Target, the Fe2+ transport system protein FeoA from Eubacteriales: MLLSLAPLGDVHQVKAIWAGDKVKNALEEAGITVDCELVVVLRPCEDSLIVRVKDKRIAISGALARKIIV

Starting antibody Fv: VH: QVQLVQSGAEVKKPGASVKVSCKASGYTFTDYWNHWVRQAPGQGLEWMGRIDPDDDDKKYAPRLQDRVTMTRDTSTSTVYMELSSLRSEDTAVYYCARSDIETGMEYWGQGTTVTVSS VL: DVVMTQSPLSLPVTLGQPASISCKSSQSLEDQNGPTFLHWFQQRPGQSPRRLIYKASERSSGVPDRFSGSGSGTDFTLKISRVEAEDVGVYYCMQENPHSSTFGQGTRLEIK

Predicted complex (target, then binder):
Amino acid sequence: MLLSLAPLGDVHQVKAIWAGDKVKNALEEAGITVDCELVVVLRPCEDSLIVRVKDKRIAISGALARKIIV
Amino acid sequence: QVQLVQSGAEVKKPGASVKVSCKASGYTFTDYWNHWVRQAPGQGLEWMGRIDPDDDDKKYAPRLQDRVTMTRDTSTSTVYMELSSLRSEDTAVYYCARSDIETGMEYWGQGTTVTVSS
Amino acid sequence: DVVMTQSPLSLPVTLGQPASISCKSSQSLEDQNGPTFLHWFQQRPGQSPRRLIYKASERSSGVPDRFSGSGSGTDFTLKISRVEAEDVGVYYCMQENPHSSTFGQGTRLEIK
């Protein structure tokens, strides 16, 4: 499923990132890679999510969340 | 509500280029991929490529990558496909289509006939 | 690089009878370094293609329940439980991965 549709509170593993190299590199620098685990901790509006990866909280736009398969 | 409206029919000579437009409406343009698919007379569907209008990421079919260019204009919600060095084999109906990742091409344009003749 | 092979290429069917279309991929769609998806399209005479099935088995909105998709790996099937006159057309499978999409050759369904 796309990360944009993922329920709050569940642990998800990233299966794929269907984005260009610049976007992929930015995600990797933030700690989001294929096989990493993340939890959607907050959905402030339909165009953004806050995820937890290890001990970090990272804001992800709705457009970016539509490119991440979990 | 979702609409993809393509530019009109084109007649071209071999060696020329053609640029087809596809204007999107009824949705957030940058949230979805846009594909181009062509169909020669009496033939099947051939995927040409796609563009992500959010980050301008592009993928082209290997057989066409040297001749095809896809662009977008986010201010007009329009995608473009340009095919250069036209041959008679490029005579086809050219479709644009919108997809989300997992769900494939749900919405299709009306098609644009391109005829390449000497 | 993934080749999608449909059979049969021509499918004459009696009204009210079932029809089945096979689609085989040259590579397993489960082994493509992450998710790869299989979709089915219908093209009626003179019309743009229409998505019927996505993710191998999910019916698109407005598609009758007599259409069903199944399969995994390299082997996929579209079934029509009872063929109606409006089902005449060409049916395509398509695989989708991060780098490209590939259509099968198409299956022409006709009423005999």
């Amino acid at each position: 499923m796309l990360l944009s549709l993922a329920p709050l509170g569940d642990v998800h593993q990233v299966k794929a990132i269907w984005a260009g190299d610049k976007v992929k590199n930015a995600l990797e620098e933030a700690g989001i890679t294929v096989d990493c685990e993340l939890v959607v901790v907050l959905r402030p509006c339909e165009d953004s999510l806050i995820v937890r990866v290890k001990d970090k909280r990272i804001a992800i736009s709705g457009a970016l969340a539509r490119k991440i398969i979990v | 509500q979702v609409q993809l409206v393509q530019s009109g029919a084109e007649v071209k000579k071999p060696g020329a280029s053609v640029k087809v437009s596809c204007k999107a409406s009824g949705y957030t343009f940058t949230d979805y991929w846009n594909h181009w698919v062509r169909q020669a007379p009496g033939q099947g569907l051939e995927w040409m490529g796609r563009i992500d209008p959010d980050d301008d990421d592009k993928k082209y079919a290997p057989r066409l990558q040297d001749r095809v260019t896809m662009t977008r204009d986010t201010s007009t919600s329009t995608v473009y496909m340009e095919l250069s060095s036209l041959r008679s084999e490029d005579t086809a109906v050219y479709y644009c289509a919108r997809s989300d990742i997992e769900t494939g091409m749900e919405y299709w344009g009306q098609g644009t006939t391109v005829t390449v003749s000497s | 690089d993934v080749v999608m092979t449909q059979s049969p290429l021509s499918l004459p069917v009696t009204l009210g009878q079932p029809a089945s279309i096979s689609c085989k991929s040259s590579q397993s769609l489960e082994d493509q370094n992450g998710p790869t998806f299989l979709h089915w399209f219908q093209q009626r005479p003179g019309q743009s293609p229409r998505r019927l099935i996505y993710k191998a088995s999910e019916r698109s909105s407005g598609v009758p329940d007599r259409f069903s998709g199944s399969g995994s790996g390299t082997d996929f099937t579209l079934k029509i439980s009872r063929v109606e006159a409006e089902d005449v057309g060409v049916y395509y499978c398509m695989q989708e991965n991060p780098h490209s999409s590939t259509f099968g050759q198409g299956t022409r369904l006709e009423i005999k």

The site on FeoA combines a basic helix face (Ala63, Arg66, Lys67), a loop from Lys15 to Gly20 that carries Trp18, and the nonpolar Met1, Leu2 and Ile69. Antibody residues are marked heavy-chain or light-chain and numbered sequentially along each chain; unmarked residues are the target's. All structures and binding effects here are computed, and only experiments could confirm them.

## Round 1

Q: Heavy-chain Asp52 forms a salt bridge with Lys67, and heavy-chain Ile101 nestles among Leu2, Trp18, Lys67 and Ile69. What do D52Q and I101R do?

A: They are predicted to diminish binding sharply, and no reliable pose emerges. Removing an acid and adding a positive charge near Lys67 could both hurt. The starting design remains the current lead.

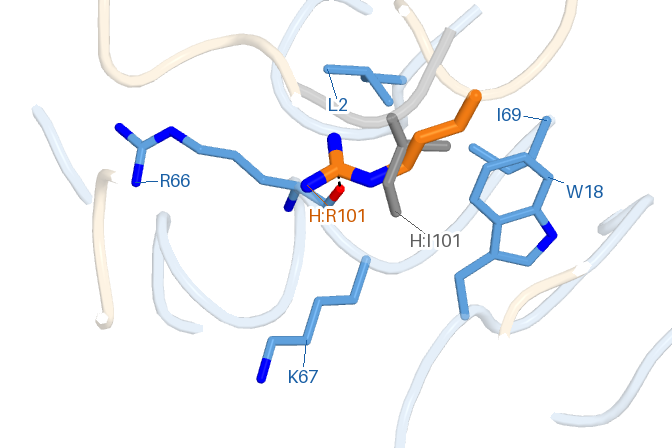
Heavy-chain I101R near Trp18 and Lys67, with the old side chain gray, the new one orange and target residues blue. Only one of the repeated predictions is pictured each time, with dashes for its possible hydrogen bonds; the description keeps to bonds found in a majority of the models.

## Round 2

Q: Heavy-chain Tyr32 hydrogen-bonds to Arg66, while heavy-chain Trp33 and Asp57 touch Trp18 and Gly20, respectively. What follows from Y32S, W33K and D57R?

A: Predicted binding falls steeply, leaving the pose uncertain. Shedding aromatic rings while adding positive charge probably suits this basic site poorly.

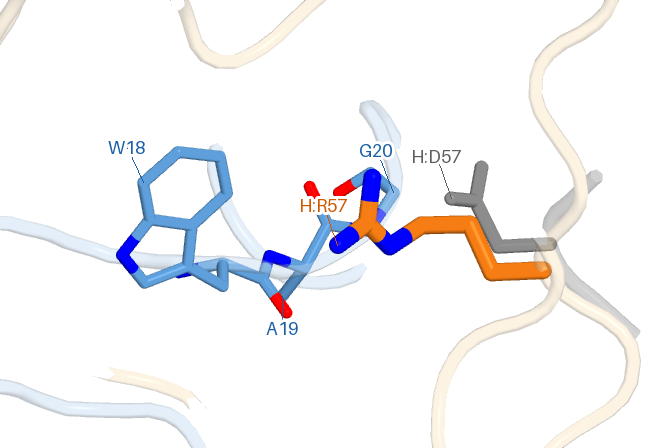
Heavy-chain D57R beside Trp18, Ala19 and Gly20.

## Round 3

Q: Heavy-chain Asp52 pairs with Lys67, heavy-chain Asp100 pairs with Arg66, and heavy-chain Glu102 hydrogen-bonds to the Met1 backbone. How do D52Q, D100I and E102T fare?

A: The set is predicted to diminish binding. Lost charge pairing is a plausible cause, though there is no dependable pose to inspect.

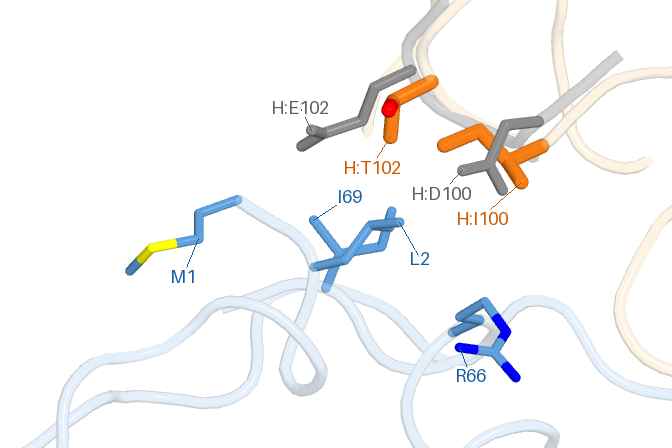
Heavy-chain E102T and D100I with Met1, Leu2 and Arg66.

## Round 4

Q: Heavy-chain Asp31 contacts Arg66, partly through a backbone hydrogen bond; light-chain Gln32 and Asn33 make no steady contact. What about heavy-chain D31F with light-chain Q32R and N33H?

A: A predicted boost makes this the current lead. Heavy-chain Phe31 keeps the Arg66 contacts and reaches Asp47, Gly62 and Ala63. Light-chain Arg32 stays free and light-chain His33 only grazes Ala16, so the ring's wider coverage may explain the gain, although it is not tested alone.

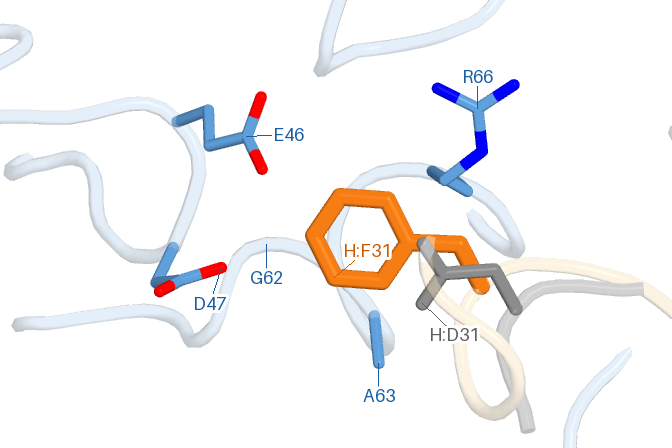
Heavy-chain D31F with Asp47, Gly62, Ala63 and Arg66.

## Round 5

Q: Heavy-chain Phe31 covers the helix, heavy-chain Asp55 pairs with Lys67, and light-chain Glu96 touches Trp18. What happens with heavy-chain F31N and D55I plus light-chain E96D?

A: Modelled binding is greatly diminished, with no trustworthy pose. Losing the ring and a Lys67 partner may be responsible.

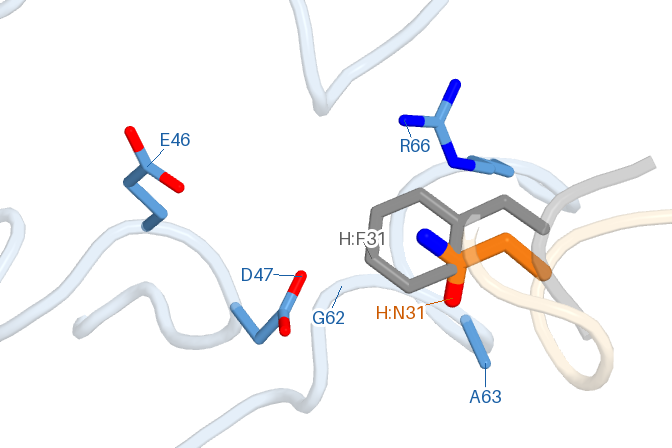
Heavy-chain F31N with Gly62, Ala63 and Arg66.

## Round 6

Q: Heavy-chain D52L replaces a salt-bridge partner of Lys67, and light-chain E96H a neighbor of Trp18. What results?

A: The pair is predicted to diminish binding severely. The pose is uncertain, but leucine cannot supply the charge that Lys67 seems to favor.

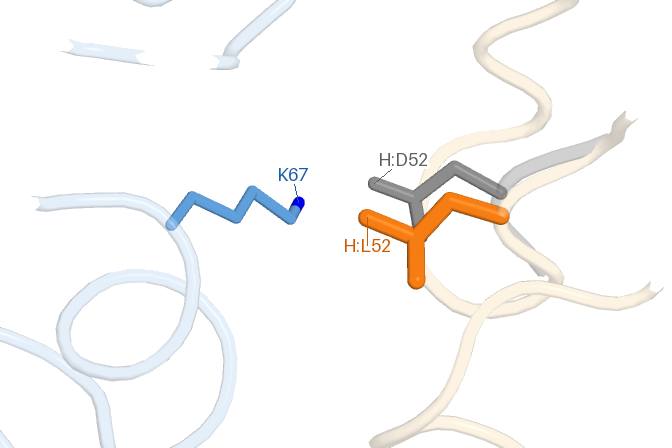
Heavy-chain D52L beside Lys67, with the variant overlaid on the earlier design's pose.

## Round 7

Q: Heavy-chain Tyr32, Asp54 and Asp57 respectively hydrogen-bond to Arg66, pair with Lys67 and touch Gly20. How do Y32R, D54N and D57G compare?

A: Expected binding drops far below the current lead's, and no clear pose forms. A shift toward positive charge opposite the basic helix is a likely cause.

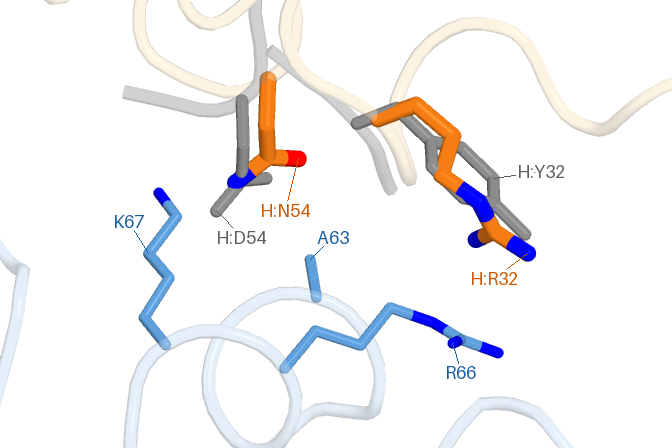
Heavy-chain D54N and Y32R with Ala63, Arg66 and Lys67.

## Round 8

Q: Heavy-chain Asp54 meets Ala63 and Lys67, heavy-chain Asp57 meets Gly20, and heavy-chain Ile101 meets Leu2, Trp18, Lys67 and Ile69. What do D54F, D57N and I101V do?

A: Together they are predicted to diminish binding. Most packing survives, but heavy-chain Phe54 and Val101 both lose Lys67, and hydrogen bonds to Arg66 and Met1 disappear elsewhere. The missing salt bridge may matter most.

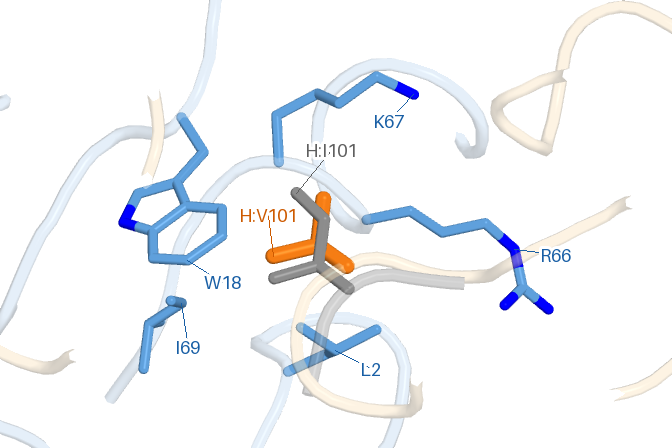
Heavy-chain I101V among Leu2, Trp18, Lys67 and Ile69.

## Round 9

Q: Heavy-chain Asp55 forms a salt bridge with Lys67. What does lengthening it through D55E do?

A: This substitution is predicted to boost binding and is carried forward. The glutamate keeps the bridge, rests against Ala19 and Val23, and hydrogen-bonds to the Gly20 backbone, while heavy-chain Asp57 loses its packing there. The extra methylene apparently lets one acid serve both helix and loop.

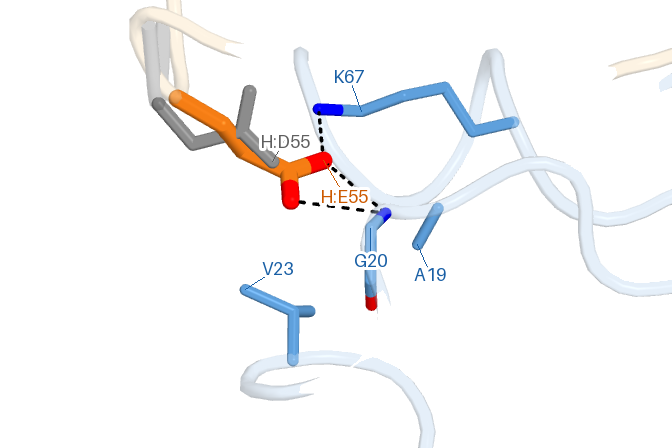
Heavy-chain D55E with Ala19, Gly20, Val23 and Lys67.

## Round 10

Q: Heavy-chain Asp57 now only brushes Gly20. How does D57Y fare?

A: Computed binding is diminished. The tyrosine lies against Ala19 and Gly20, and some packing is gained elsewhere, but heavy-chain Ile101 loses Leu2 and heavy-chain Glu102 loses Ile69. Those shifts, or the lost negative charge, may outweigh the additions.

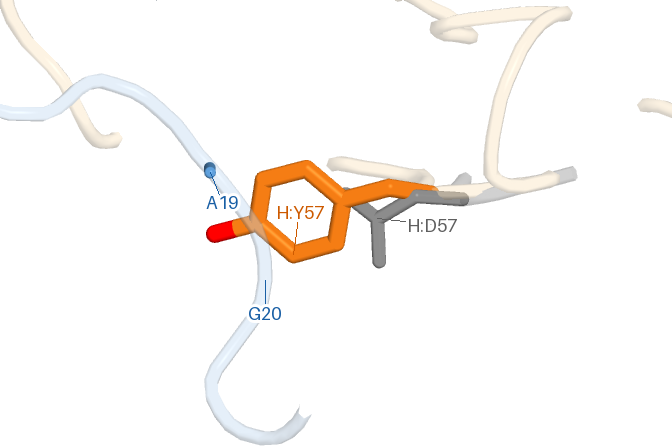
Heavy-chain D57Y beside Ala19 and Gly20.

## Round 11

Q: Heavy-chain Trp33 and light-chain Glu96 both lean on Trp18. What if W33F and E96D shrink them?

A: The pair is predicted to boost binding and joins the current lead. Both retain Trp18, and heavy-chain Phe33 adds Lys67. Heavy-chain Asp57 regains Gly20, while heavy-chain Ile101 loses Leu2. Smaller side chains of similar chemistry may fit better around Trp18.

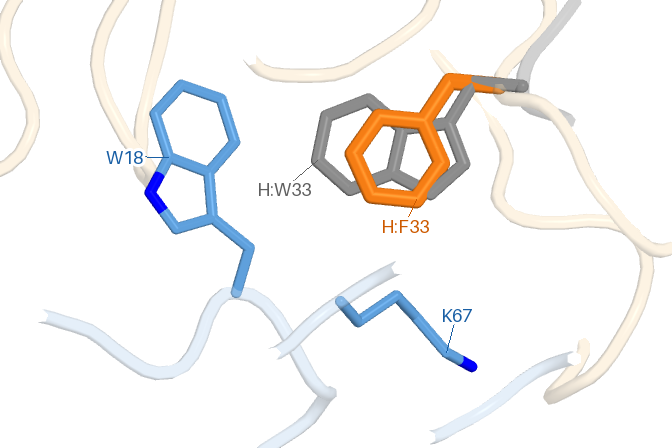
Heavy-chain W33F with Trp18 and Lys67.

## Round 12

Q: Heavy-chain Phe31 covers Gly62, Ala63 and Arg66, and heavy-chain Asp100 pairs with Arg66. What comes of F31E and D100N?

A: They diminish predicted binding. Heavy-chain Glu31 takes over the Arg66 salt bridge but leaves Gly62 and Ala63. Heavy-chain Asn100 disengages, and heavy-chain Tyr32 loses Arg66. A relocated charge pair seemingly cannot replace the aromatic packing.

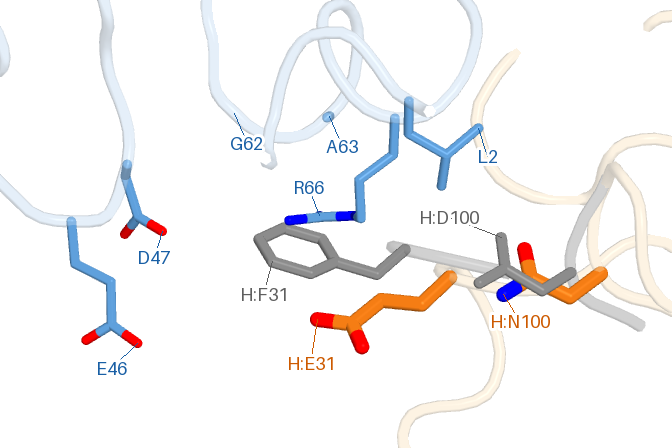
Heavy-chain F31E and D100N with Gly62, Ala63 and Arg66.

## Round 13

Q: Heavy-chain Thr30 just grazes Ala63. What does T30I do?

A: Predicted binding is about unchanged, so the current lead stands. Isoleucine also only grazes Ala63, suggesting a peripheral position.

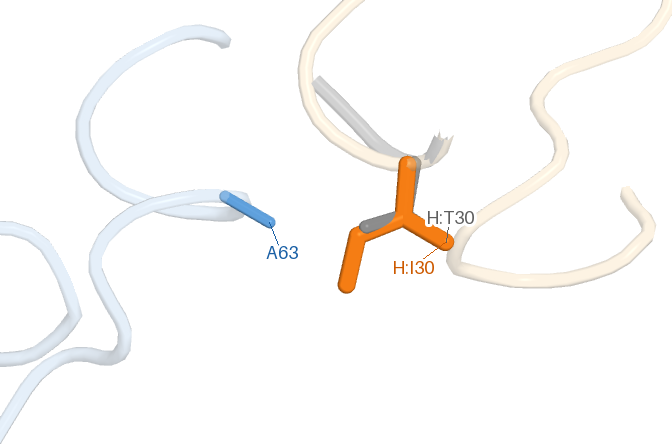
Heavy-chain T30I beside Ala63.

## Round 14

Q: Heavy-chain Ile101 contacts Trp18, Lys67 and Ile69, light-chain Pro35 touches Ala16, and light-chain Asn97 skims Trp18. What about heavy-chain I101P with light-chain P35L and N97S?

A: Binding gets a predicted boost, and all three are kept. Heavy-chain Pro101 trades Lys67 for Leu2, light-chain Leu35 meets Lys15 and Ile69, and light-chain Ser97 still skims Trp18. Earlier substitutions also engage: light-chain Arg32 pairs with Asp35, and light-chain His33 hydrogen-bonds to the Lys15 backbone. Their loop may have settled closer, though no single substitution can be credited.

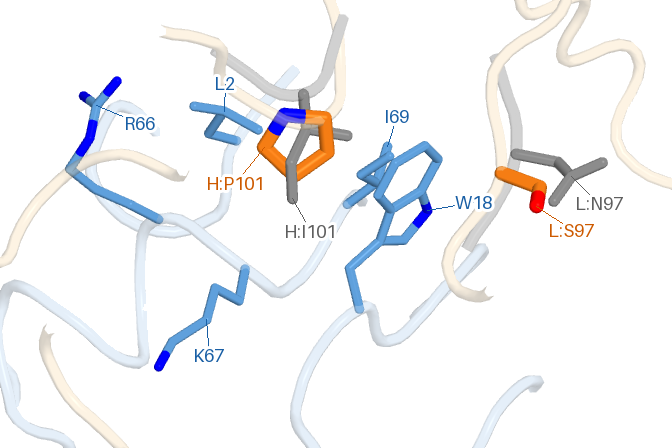
Heavy-chain I101P and light-chain N97S with Leu2, Trp18 and Ile69.

## Round 15

Q: Heavy-chain Asp52 still pairs with Lys67. What does D52R do?

A: It is predicted to diminish binding sharply. The arginine hydrogen-bonds to the Trp18 backbone and touches Ala19, but the salt bridge is gone. Together with the glutamine and leucine variants, this suggests the position needs an acid.

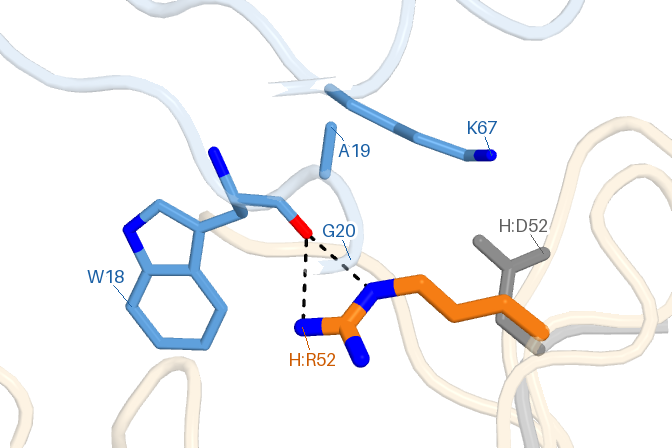
Heavy-chain D52R with Trp18, Ala19 and Lys67.

## Round 16

Q: Heavy-chain Glu55 links Gly20 and Lys67, heavy-chain Glu102 contacts Met1, Leu2 and Ile69, and light-chain Asp31 brushes Lys15. How do heavy-chain E55W and E102W fare with light-chain D31Q?

A: Modelled binding is diminished. Heavy-chain Trp102 keeps the same neighbors, but heavy-chain Trp55 retains only Val23. Heavy-chain Asp54 also loses its salt bridge, and hydrogen bonds to Arg66 and Lys15 vanish. Weaker charge pairing around Lys67 probably contributes.

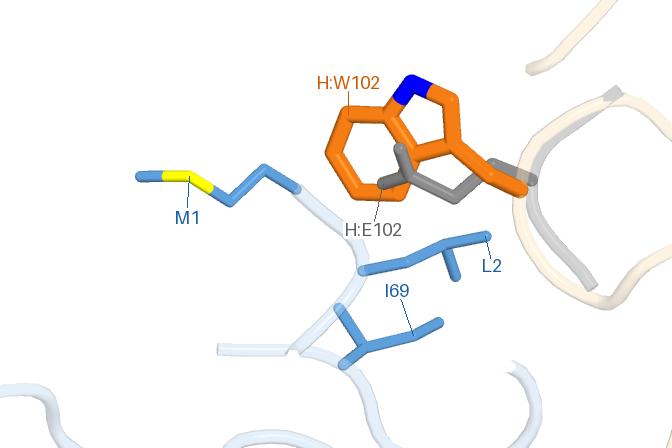
Heavy-chain E102W with Met1, Leu2 and Ile69.

## Round 17

Q: Heavy-chain Asp100 touches Leu2 and pairs with Arg66. What follows from D100L?

A: Expected binding holds roughly steady, and the substitution is not adopted. Leucine rests against Leu2 and Arg66, perhaps offsetting the lost salt bridge and the hydrogen bonds that heavy-chain Phe31 and Tyr32 no longer make to Arg66.

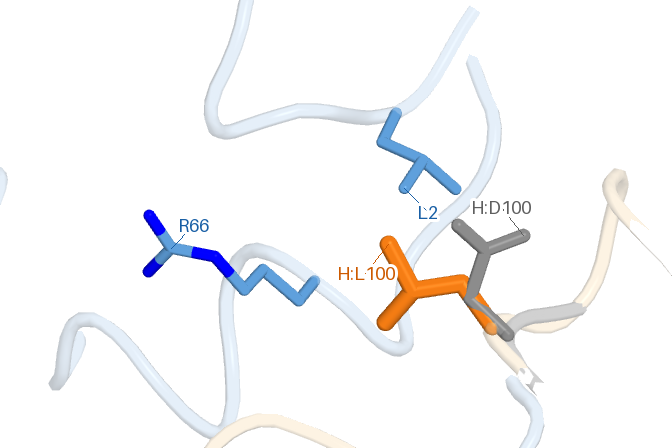
Heavy-chain D100L with Leu2 and Arg66.

## What FeoA wants from a binder

The best design comes from round 14 and is predicted to bind far better than the start. It carries heavy-chain D31F, W33F, D55E and I101P, with light-chain Q32R, N33H, P35L, E96D and N97S.

Final sequence: VH: QVQLVQSGAEVKKPGASVKVSCKASGYTFTFYFNHWVRQAPGQGLEWMGRIDPDEDDKKYAPRLQDRVTMTRDTSTSTVYMELSSLRSEDTAVYYCARSDPETGMEYWGQGTTVTVSS VL: DVVMTQSPLSLPVTLGQPASISCKSSQSLEDRHGLTFLHWFQQRPGQSPRRLIYKASERSSGVPDRFSGSGSGTDFTLKISRVEAEDVGVYYCMQDSPHSSTFGQGTRLEIK

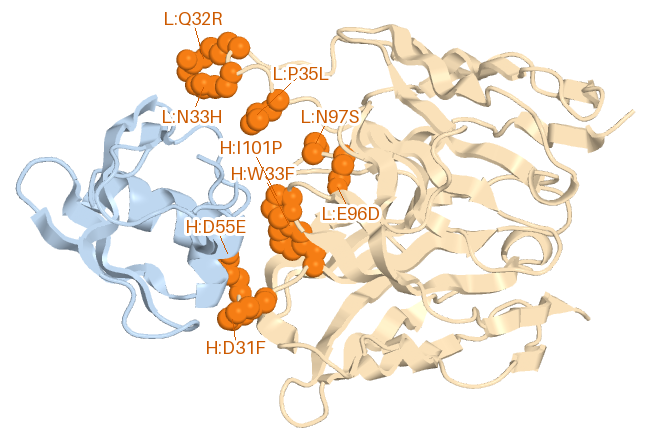
The final complex, with the target pale blue, the binder pale orange and side chains that differ from the start as orange spheres.

The predictions favor acids around Lys67: heavy-chain Asp52, Asp54 and Glu55, the last long enough to reach the Gly20 backbone too. At Arg66 they favor the aromatic heavy-chain Phe31 and Tyr32, while the salt bridge from heavy-chain Asp100 appears replaceable by leucine packing.

Around Trp18 and Ile69, the preferred surface is mostly nonpolar: heavy-chain Phe33 and Pro101 with light-chain Leu35, Phe37 and Pro98, alongside the short light-chain Asp96. At the edges, heavy-chain Glu102 covers Met1 and Leu2, and light-chain Arg32 and His33 offer polar partners to the target's Asp35 and Lys15 backbone. Many of these preferences rest on grouped substitutions.

The predictions argue against removing the acids around Lys67, placing positive charge opposite the basic helix, swapping the aromatic rings for polar side chains, or adding bulky residues at heavy-chain positions 55 and 57.